# Shaping a minibinder against a bacterial nucleotidyltransferase

An arginine projects from a β-strand of the target, a bacterial nucleotidyltransferase, with a histidine and a tyrosine flanking it on the same face. An 88-residue minibinder pairs its first strand with this one and reaches toward the surrounding loops.

Target sequence: MDLFSDELLKLIQTFQKNDVETVLVGGMAVTLHGYHRFTEDVDLFFYPSNENGIKLIKALNEFGYDTSEFNETDFSQALHFRLYEKDSYIDLLNATVGVTPDEIFASATSFFIQGISIKVIHINQLIQNKIALNTSKDTADAEALQKIKARRQ

Starting binder: MKPKIHLMARYQVRVPSRERREEVLEAIEAGDLARLRELVEEADLVQPLSGTSREPFVPDAEVELLAAEEIEPGVFQVDFEIDLNPDQ

Predicted structure:
Amino acid sequence: MDLFSDELLKLIQTFQKNDVETVLVGGMAVTLHGYHRFTEDVDLFFYPSNENGIKLIKALNEFGYDTSEFNETDFSQALHFRLYEKDSYIDLLNATVGVTPDEIFASATSFFIQGISIKVIHINQLIQNKIALNTSKDTADAEALQKIKARRQ
Amino acid sequence: MKPKIHLMARYQVRVPSRERREEVLEAIEAGDLARLRELVEEADLVQPLSGTSREPFVPDAEVELLAAEEIEPGVFQVDFEIDLNPDQ
């Protein structure tokens, strides 16, 4: 199953080459945990620090994005932005609800996807995040994940 | 040309009264953040649950509504995409 287009995969690999700390969250993480529903959204959670901001700016510039609107301190404050590549896009965010960045990163586990190792939010933190987001889609995701978690035991 | 980076913002907007509901929904649909600020007191505009801390109300920014859902009676969770340099 191809979660990422070739263009998005190259972008993610550029982040990894530059040691950008990220964790896959959102709808694709739901799919990876076993609730197979269609999603086109790719959401990467990045660690909110100036250090990670420097690495992220370098990676974005290396890939060809104009980062003149940003400096590294923007990446240590709450920030959510979108990158477009041809017919696809990727969302990057460093703040959400129901879970903290430290909880996300401390519990994340690695999956091997399309030739890369990528950290994915733990099912427990994903459920907490979805409950707090509280849209009808998020509530449905949380309920499905709770059933999956129960079956694993 | 370098690819663009767009800011994303999520708000929870509390409609102040039933009489103001239509005006608030129209401003949400239009992405008119200045109008939303006029219609709701700051206390009724909940800080973004996730999203940018940068002020999105710059004069040249283009704002597009991506999603809106009434998550509680009178409370809308709205997602905006913001292009800070729409002419670039």

All structures and effects here come from a structural model, so they are plausible predictions that no measurement has confirmed. Each round mutates the working design, the best binder so far.

## The paired strands and their flanks

Problem 1. What does M8I+L45D+G51Q, spanning strand 1, strand 2 and the following loop, do to the starting binder?

Solution. It is predicted to be neutral and is not kept. Isoleucine retains methionine's backbone hydrogen bond to target H80 and its packing against target H80 and R82, but leaves target F81. Neither D45 nor Q51 holds a steady contact. Elsewhere, a backbone bond gained with target Y84 may offset one lost with target A78.

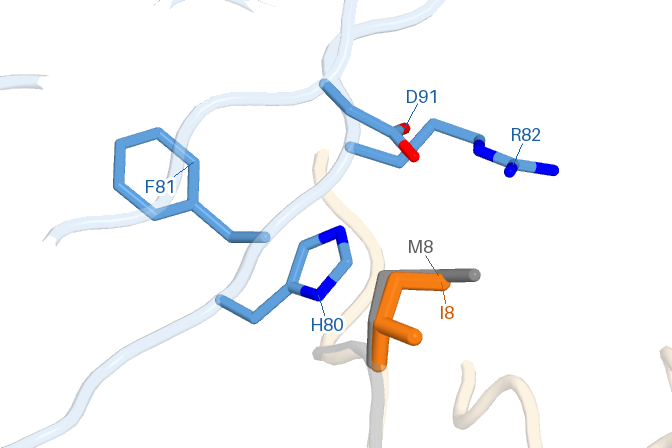
M8I beside target H80, F81 and R82, with the old side chain gray, the new one orange and target residues blue. Each close-up shows one of several predicted models, with close polar atoms joined by dashes; only those that persist from model to model count as bonds in the text.

Problem 2. How does L7I, in strand 1, fare?

Solution. Computed binding stays about level, and leucine remains. Both isomers rest against target F70, suggesting that this hydrophobic contact tolerates either branching pattern.

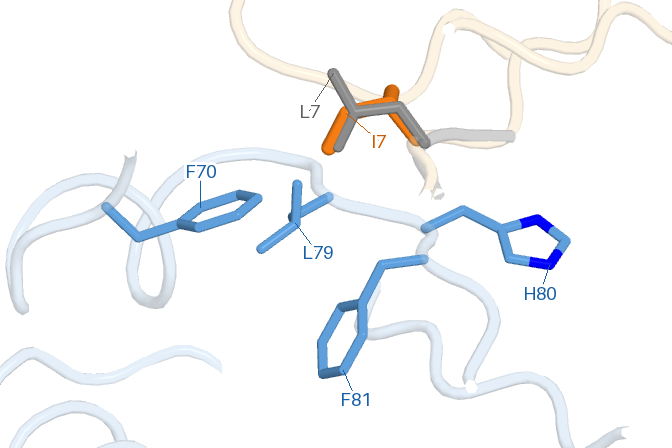
L7I near target F70, L79 and F81.

Problem 3. What follows from K4Q+L7K+E69R, in the N-terminal loop, strand 1 and strand 3?

Solution. Predicted affinity is lower, so the set is dropped. Q4 gains a backbone bond to target Y84, and K7 keeps touching target F70 while forming a salt bridge with target D74. However, R69 abandons the glutamate's packing against target T135 and S136 and its hydrogen bonds to the latter, and binder S53 releases target A78. These losses may outweigh the gains, though no mutation is isolated.

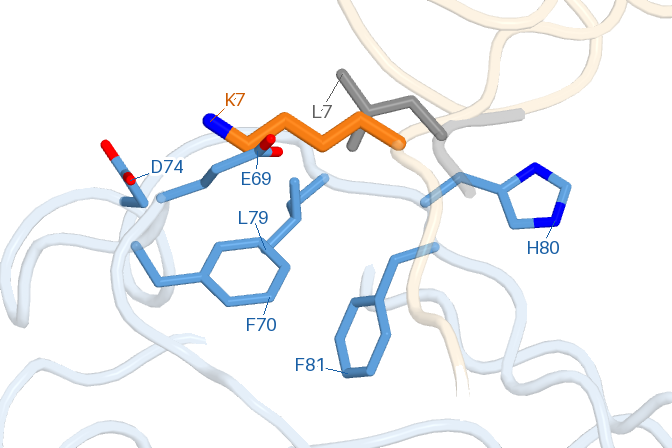
L7K near target F70, D74 and L79.

Problem 4. What is the effect of S50K, in strand 2?

Solution. It scores alongside the working design, which stands. Serine only grazes the target, whereas lysine bonds to the backbone of target E69, lies against target F70 and pairs with the charge of target D74. Binder L49 and S53 lose contacts with target V97 and A78, so the change looks like an even trade.

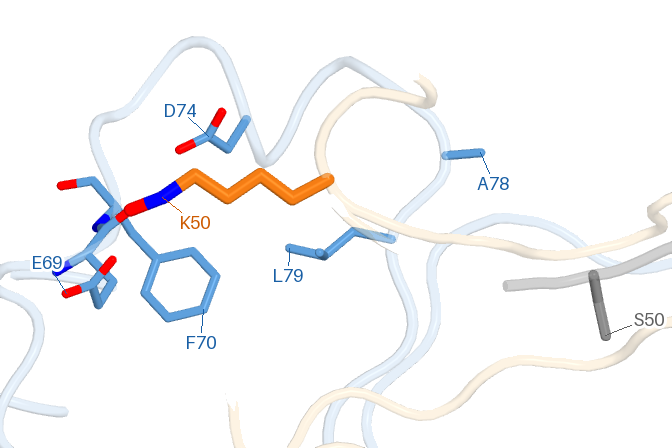
S50K near target E69, F70 and D74, with the old binder laid onto the new pose.

## The N-terminal loop

Problem 5. How does the binder respond to K4D+I5S+E81W, in this loop and strand 4?

Solution. The predicted loss is large, and the set is discarded. The binder can no longer be placed reliably, leaving only the old contacts as a guide. I5 nestles among target Y65, F70, F81 and L83, a hydrophobic cluster that small, polar serine probably fills poorly. Tryptophan also cannot reproduce binder E81's salt bridge to target R82. Any of the three mutations may contribute.

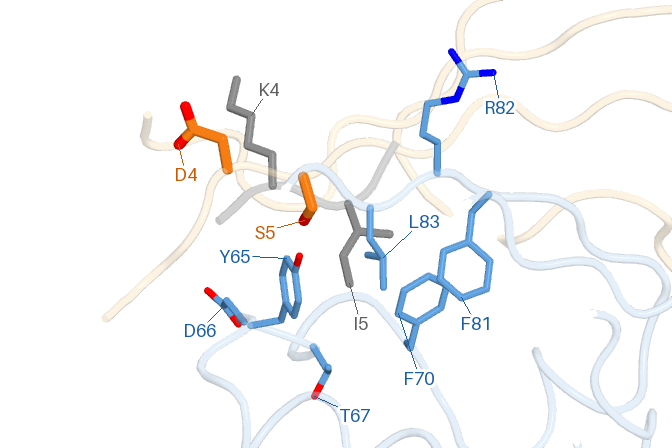
I5S and K4D near target Y65, F70, F81 and L83.

Problem 6. What does P3N do in the same loop?

Solution. It brings a predicted gain and enters the working design. Asparagine keeps proline's packing against target Y65 and adds backbone hydrogen bonds with target G64 and D66. Removing the proline ring frees a backbone NH, so the benefit in this setting may come from the main chain more than the new side chain.

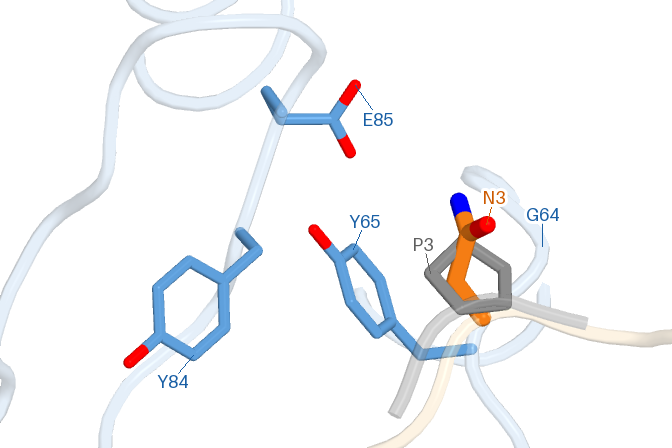
P3N beside target G64 and Y65.

## Around target R82 and Y84

Problem 7. With N3 in place, what comes of E81A in strand 4?

Solution. Computed binding goes down, so glutamate stays. It hydrogen-bonds to target Y84 and lies against it, while alanine makes no steady contact. A longer, acidic side chain probably suits this patch, where a tyrosine hydroxyl sits near the positive target R82.

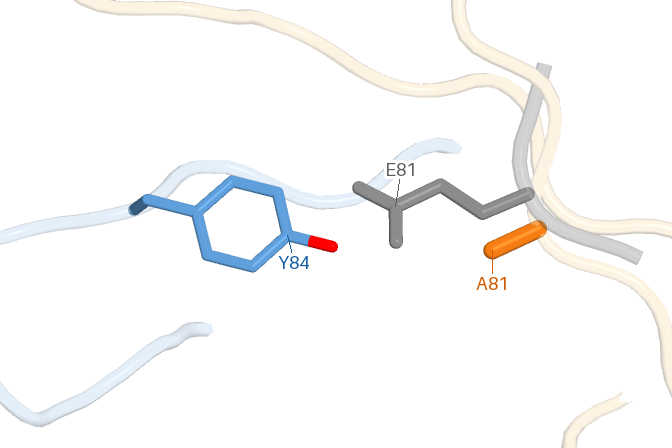
E81A beside target Y84.

Problem 8. How does L66H+E81R+L84I, in strands 3 and 4 and the C-terminal loop, compare?

Solution. It scores below the working design and is set aside. H66 gains a hydrogen bond to target R82 and I84 settles against target E69, where the leucines only brush them. R81, however, loses the glutamate's hold on target Y84. The parallel with E81A makes that the likeliest cause.

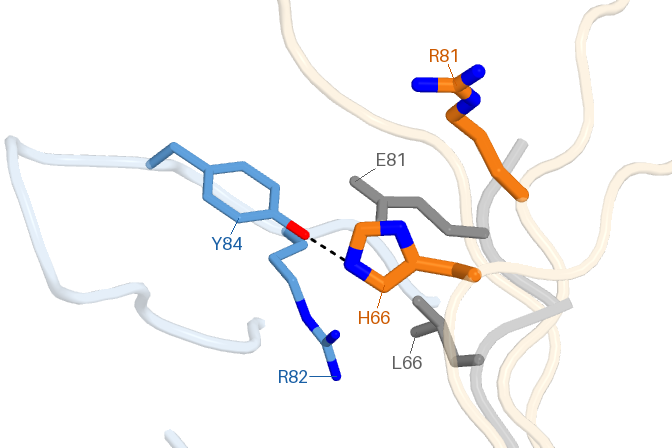
E81R and L66H near target R82 and Y84.

Problem 9. Does H6N, in strand 1, change the prediction?

Solution. Predicted affinity hardly moves, and histidine is retained. Asparagine preserves the backbone bond to target R82 but gives up packing against target Y84. Binder N3 loses its two backbone bonds, while K4 gains one with target Y84 and E81 forms a salt bridge with target R82, perhaps compensating.

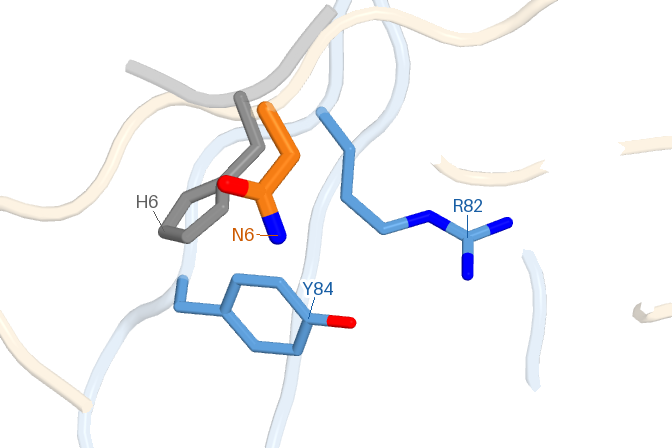
H6N beside target R82 and Y84.

## The loops bordering the sheet

Problem 10. What results from I5V+P48Q+S50R, in the N-terminal loop and strand 2?

Solution. The combination is predicted to be deleterious and is not adopted. Valine still meets the hydrophobic cluster but, one carbon smaller, misses target T67. Q48 has no steady contact, and R50 leans on target L93. Looser packing at position 5 could be responsible, as could repulsion now that binder D83 approaches target E69.

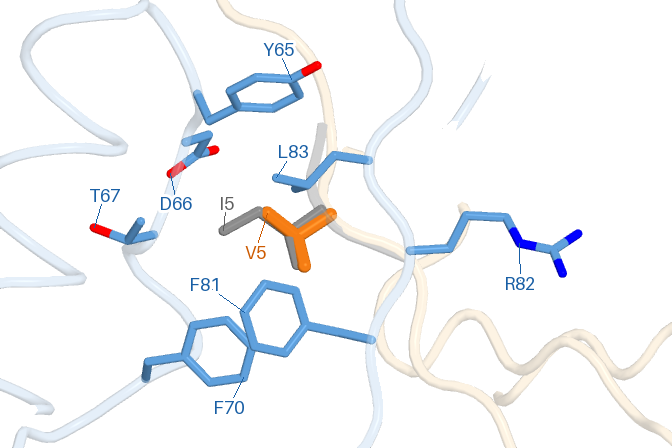
I5V among target Y65, T67, F70, F81 and L83.

Problem 11. Where does N3L+M8N+R54V, altering two loops and strand 1, leave the binder?

Solution. Computed binding falls steeply, and the working design is unchanged. No dependable arrangement of the complex emerges. Valine cannot make R54's salt bridge with target D74, and short, polar asparagine seems a poor substitute for methionine across target H80, F81 and R82. The part played by N3L cannot be separated from these.

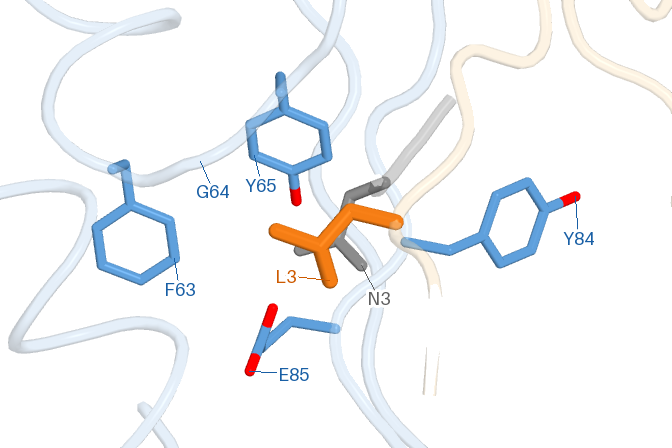
N3L near target F63, G64 and Y65.

Problem 12. What happens with K2Y+P48F+R54Y, which puts aromatic rings in two loops and strand 2?

Solution. The set is predicted to be neutral and is left behind. Y2 loses lysine's contact with target D66, Y54 loses the salt bridge to target D74, and F48, like proline, only skims target V97. Binder S50 gains a hydrogen bond to target H80. The lost contacts appear replaceable, which weakens the case against R54V in the previous round.

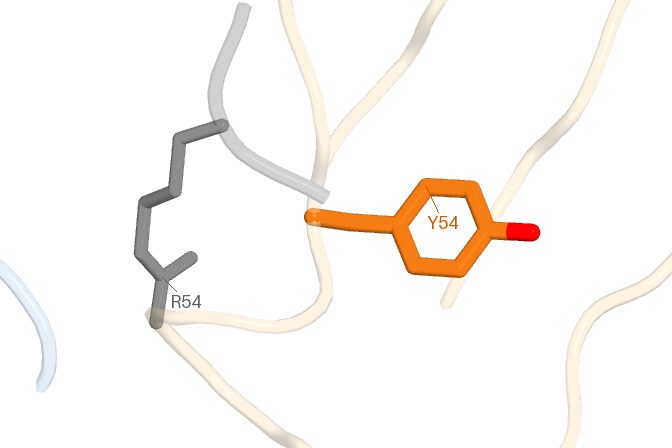
R54Y, with the old binder laid onto the new pose and no target residue close enough to draw.

## The sheet facing target H80 and R82

Problem 13. How does N3P+R21Y+E64R, in the N-terminal loop, helix 1 and strand 3, fare?

Solution. Predicted affinity is much higher, and all three mutations enter the working design. The restored proline touches target Y65 and keeps the backbone bond to target D66. Position 21 has no steady contact before or after. Unlike glutamate, R64 hydrogen-bonds to target Y89, and binder R10 now rests on target H80 and forms a salt bridge with target D91.

These gains may outweigh both arginines' proximity to the positive target R82 and binder E81's departure from target Y84. E64R is a plausible driver, but it is not tested alone.

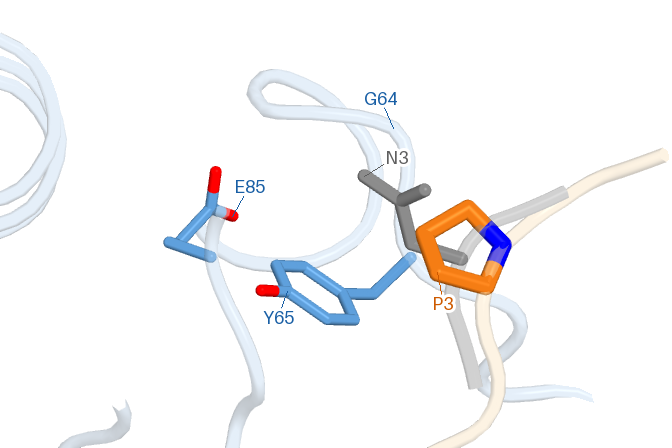
N3P beside target G64, Y65 and E85.

Problem 14. What does M8I+R14S+R64E, in strands 1 and 3, do to this working design?

Solution. It causes a large predicted loss and is rejected. I8 touches the same residues as methionine, and S14 gives up only a faint contact with target N134. E64 loses the bond to target Y89, and binder R10 loses its salt bridge to target D91. The reversal at position 64 is a suspect, but this round cannot apportion blame.

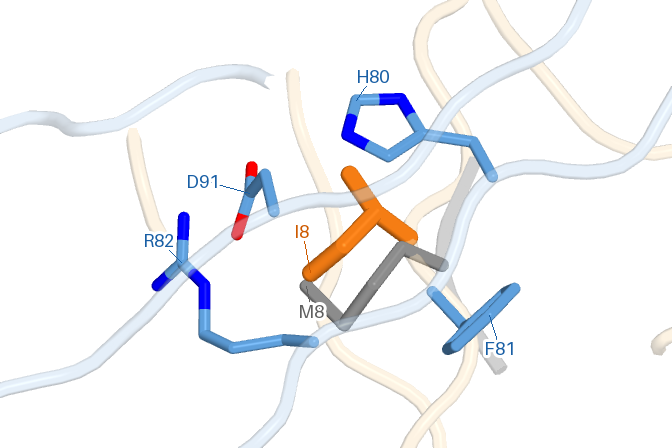
M8I near target H80, F81, R82 and D91.

Problem 15. What about M8I alone?

Solution. It scores far below the working design, so methionine stays. Isoleucine keeps the backbone bond and all three packing partners, yet binder R10 loses target H80 and D91. A rigid, β-branched side chain may disturb this strand neighbor where flexible methionine accommodates it. That would fit the neutral first round, when R10 has no such contacts to lose. It also means the previous loss need not come from R64E.

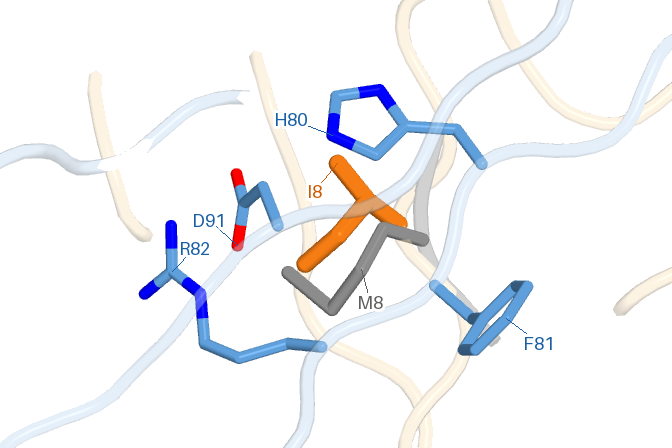
M8I with target H80, R82 and D91.

## The rim and center of the interface

Problem 16. How does P3V+T52Y+Q77S, in two loops and strand 4, compare?

Solution. Computed binding is essentially unchanged, and nothing is carried forward. V3 adds a backbone bond to target G64, and Y52 lies against target A78 and A95, whereas threonine makes only glancing contact. In exchange, the shorter S77 loses the bond to target N134's backbone, and binder G51 unpairs from target L79 and H80. The effects may cancel.

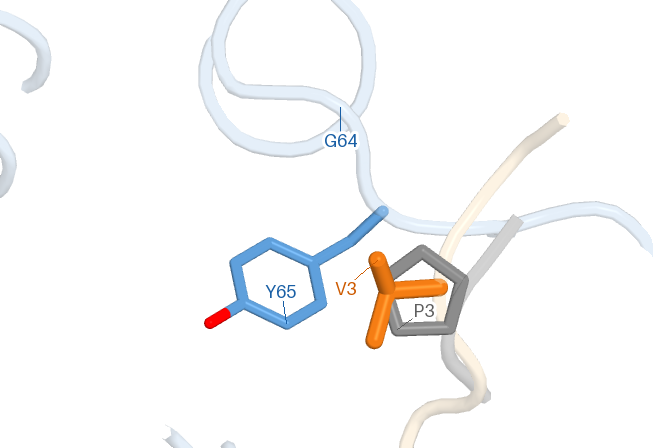
P3V beside target G64 and Y65.

Problem 17. What is predicted for K4A+M8I+D79E, in the N-terminal loop and strands 1 and 4?

Solution. The set is predicted to be strongly deleterious and is dropped. A4 sheds only marginal contacts, but binder P3 lets go of target Y65 and D66. E79 reaches a salt bridge with target R82 at the price of nearing the acidic target D91. I8 again keeps methionine's partners, though its result alone suggests it could account for the loss.

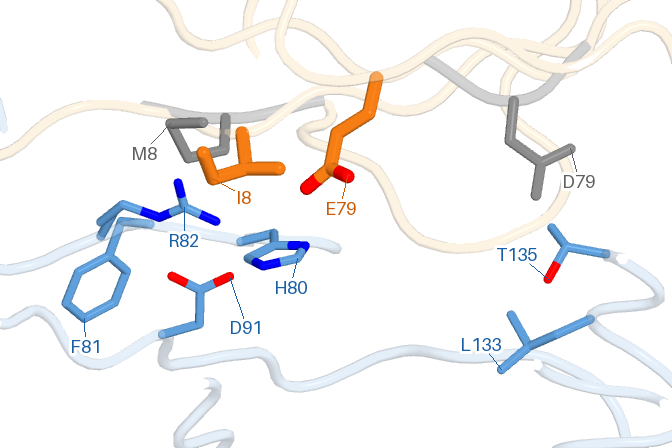
M8I and D79E near target H80, R82, D91 and L133.

## The whole interface

The best design comes from round 13 and scores far above the start. With proline restored at position 3, its net change is R21Y+E64R.

Final binder: MKPKIHLMARYQVRVPSRERYEEVLEAIEAGDLARLRELVEEADLVQPLSGTSREPFVPDAEVRLLAAEEIEPGVFQVDFEIDLNPDQ

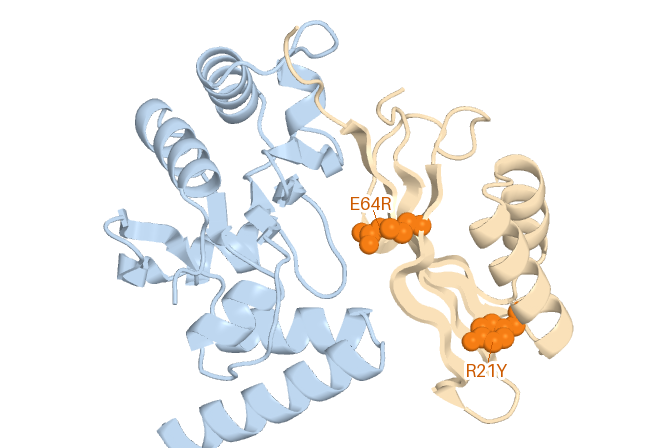
The final complex, with the target pale blue, the binder pale orange and side chains that differ from the start as orange spheres.

The predictions favor a binder whose positions 6 and 8 pair through the backbone with target R82 and H80, supported by G51 against target L79 and H80. They favor isoleucine at position 5 in the hydrophobic cluster, leucine or isoleucine at 7 against target F70, and flexible methionine at 8. Around this core, the best model has long polar side chains: R10 reaches target D91, R64 reaches target Y89, binder E69 bonds to target S136, and E81 pairs with target R82.

Binder positions 2, 3, 52 and 54 appear more permissive, and extra contacts at the rim often come with losses elsewhere. The clearest things to avoid are isoleucine at 8 once R10 is engaged, and alanine at 81. Smaller residues at 5 and charge reversals at 69 or 81 also accompany predicted losses, although that evidence comes only from combined mutations.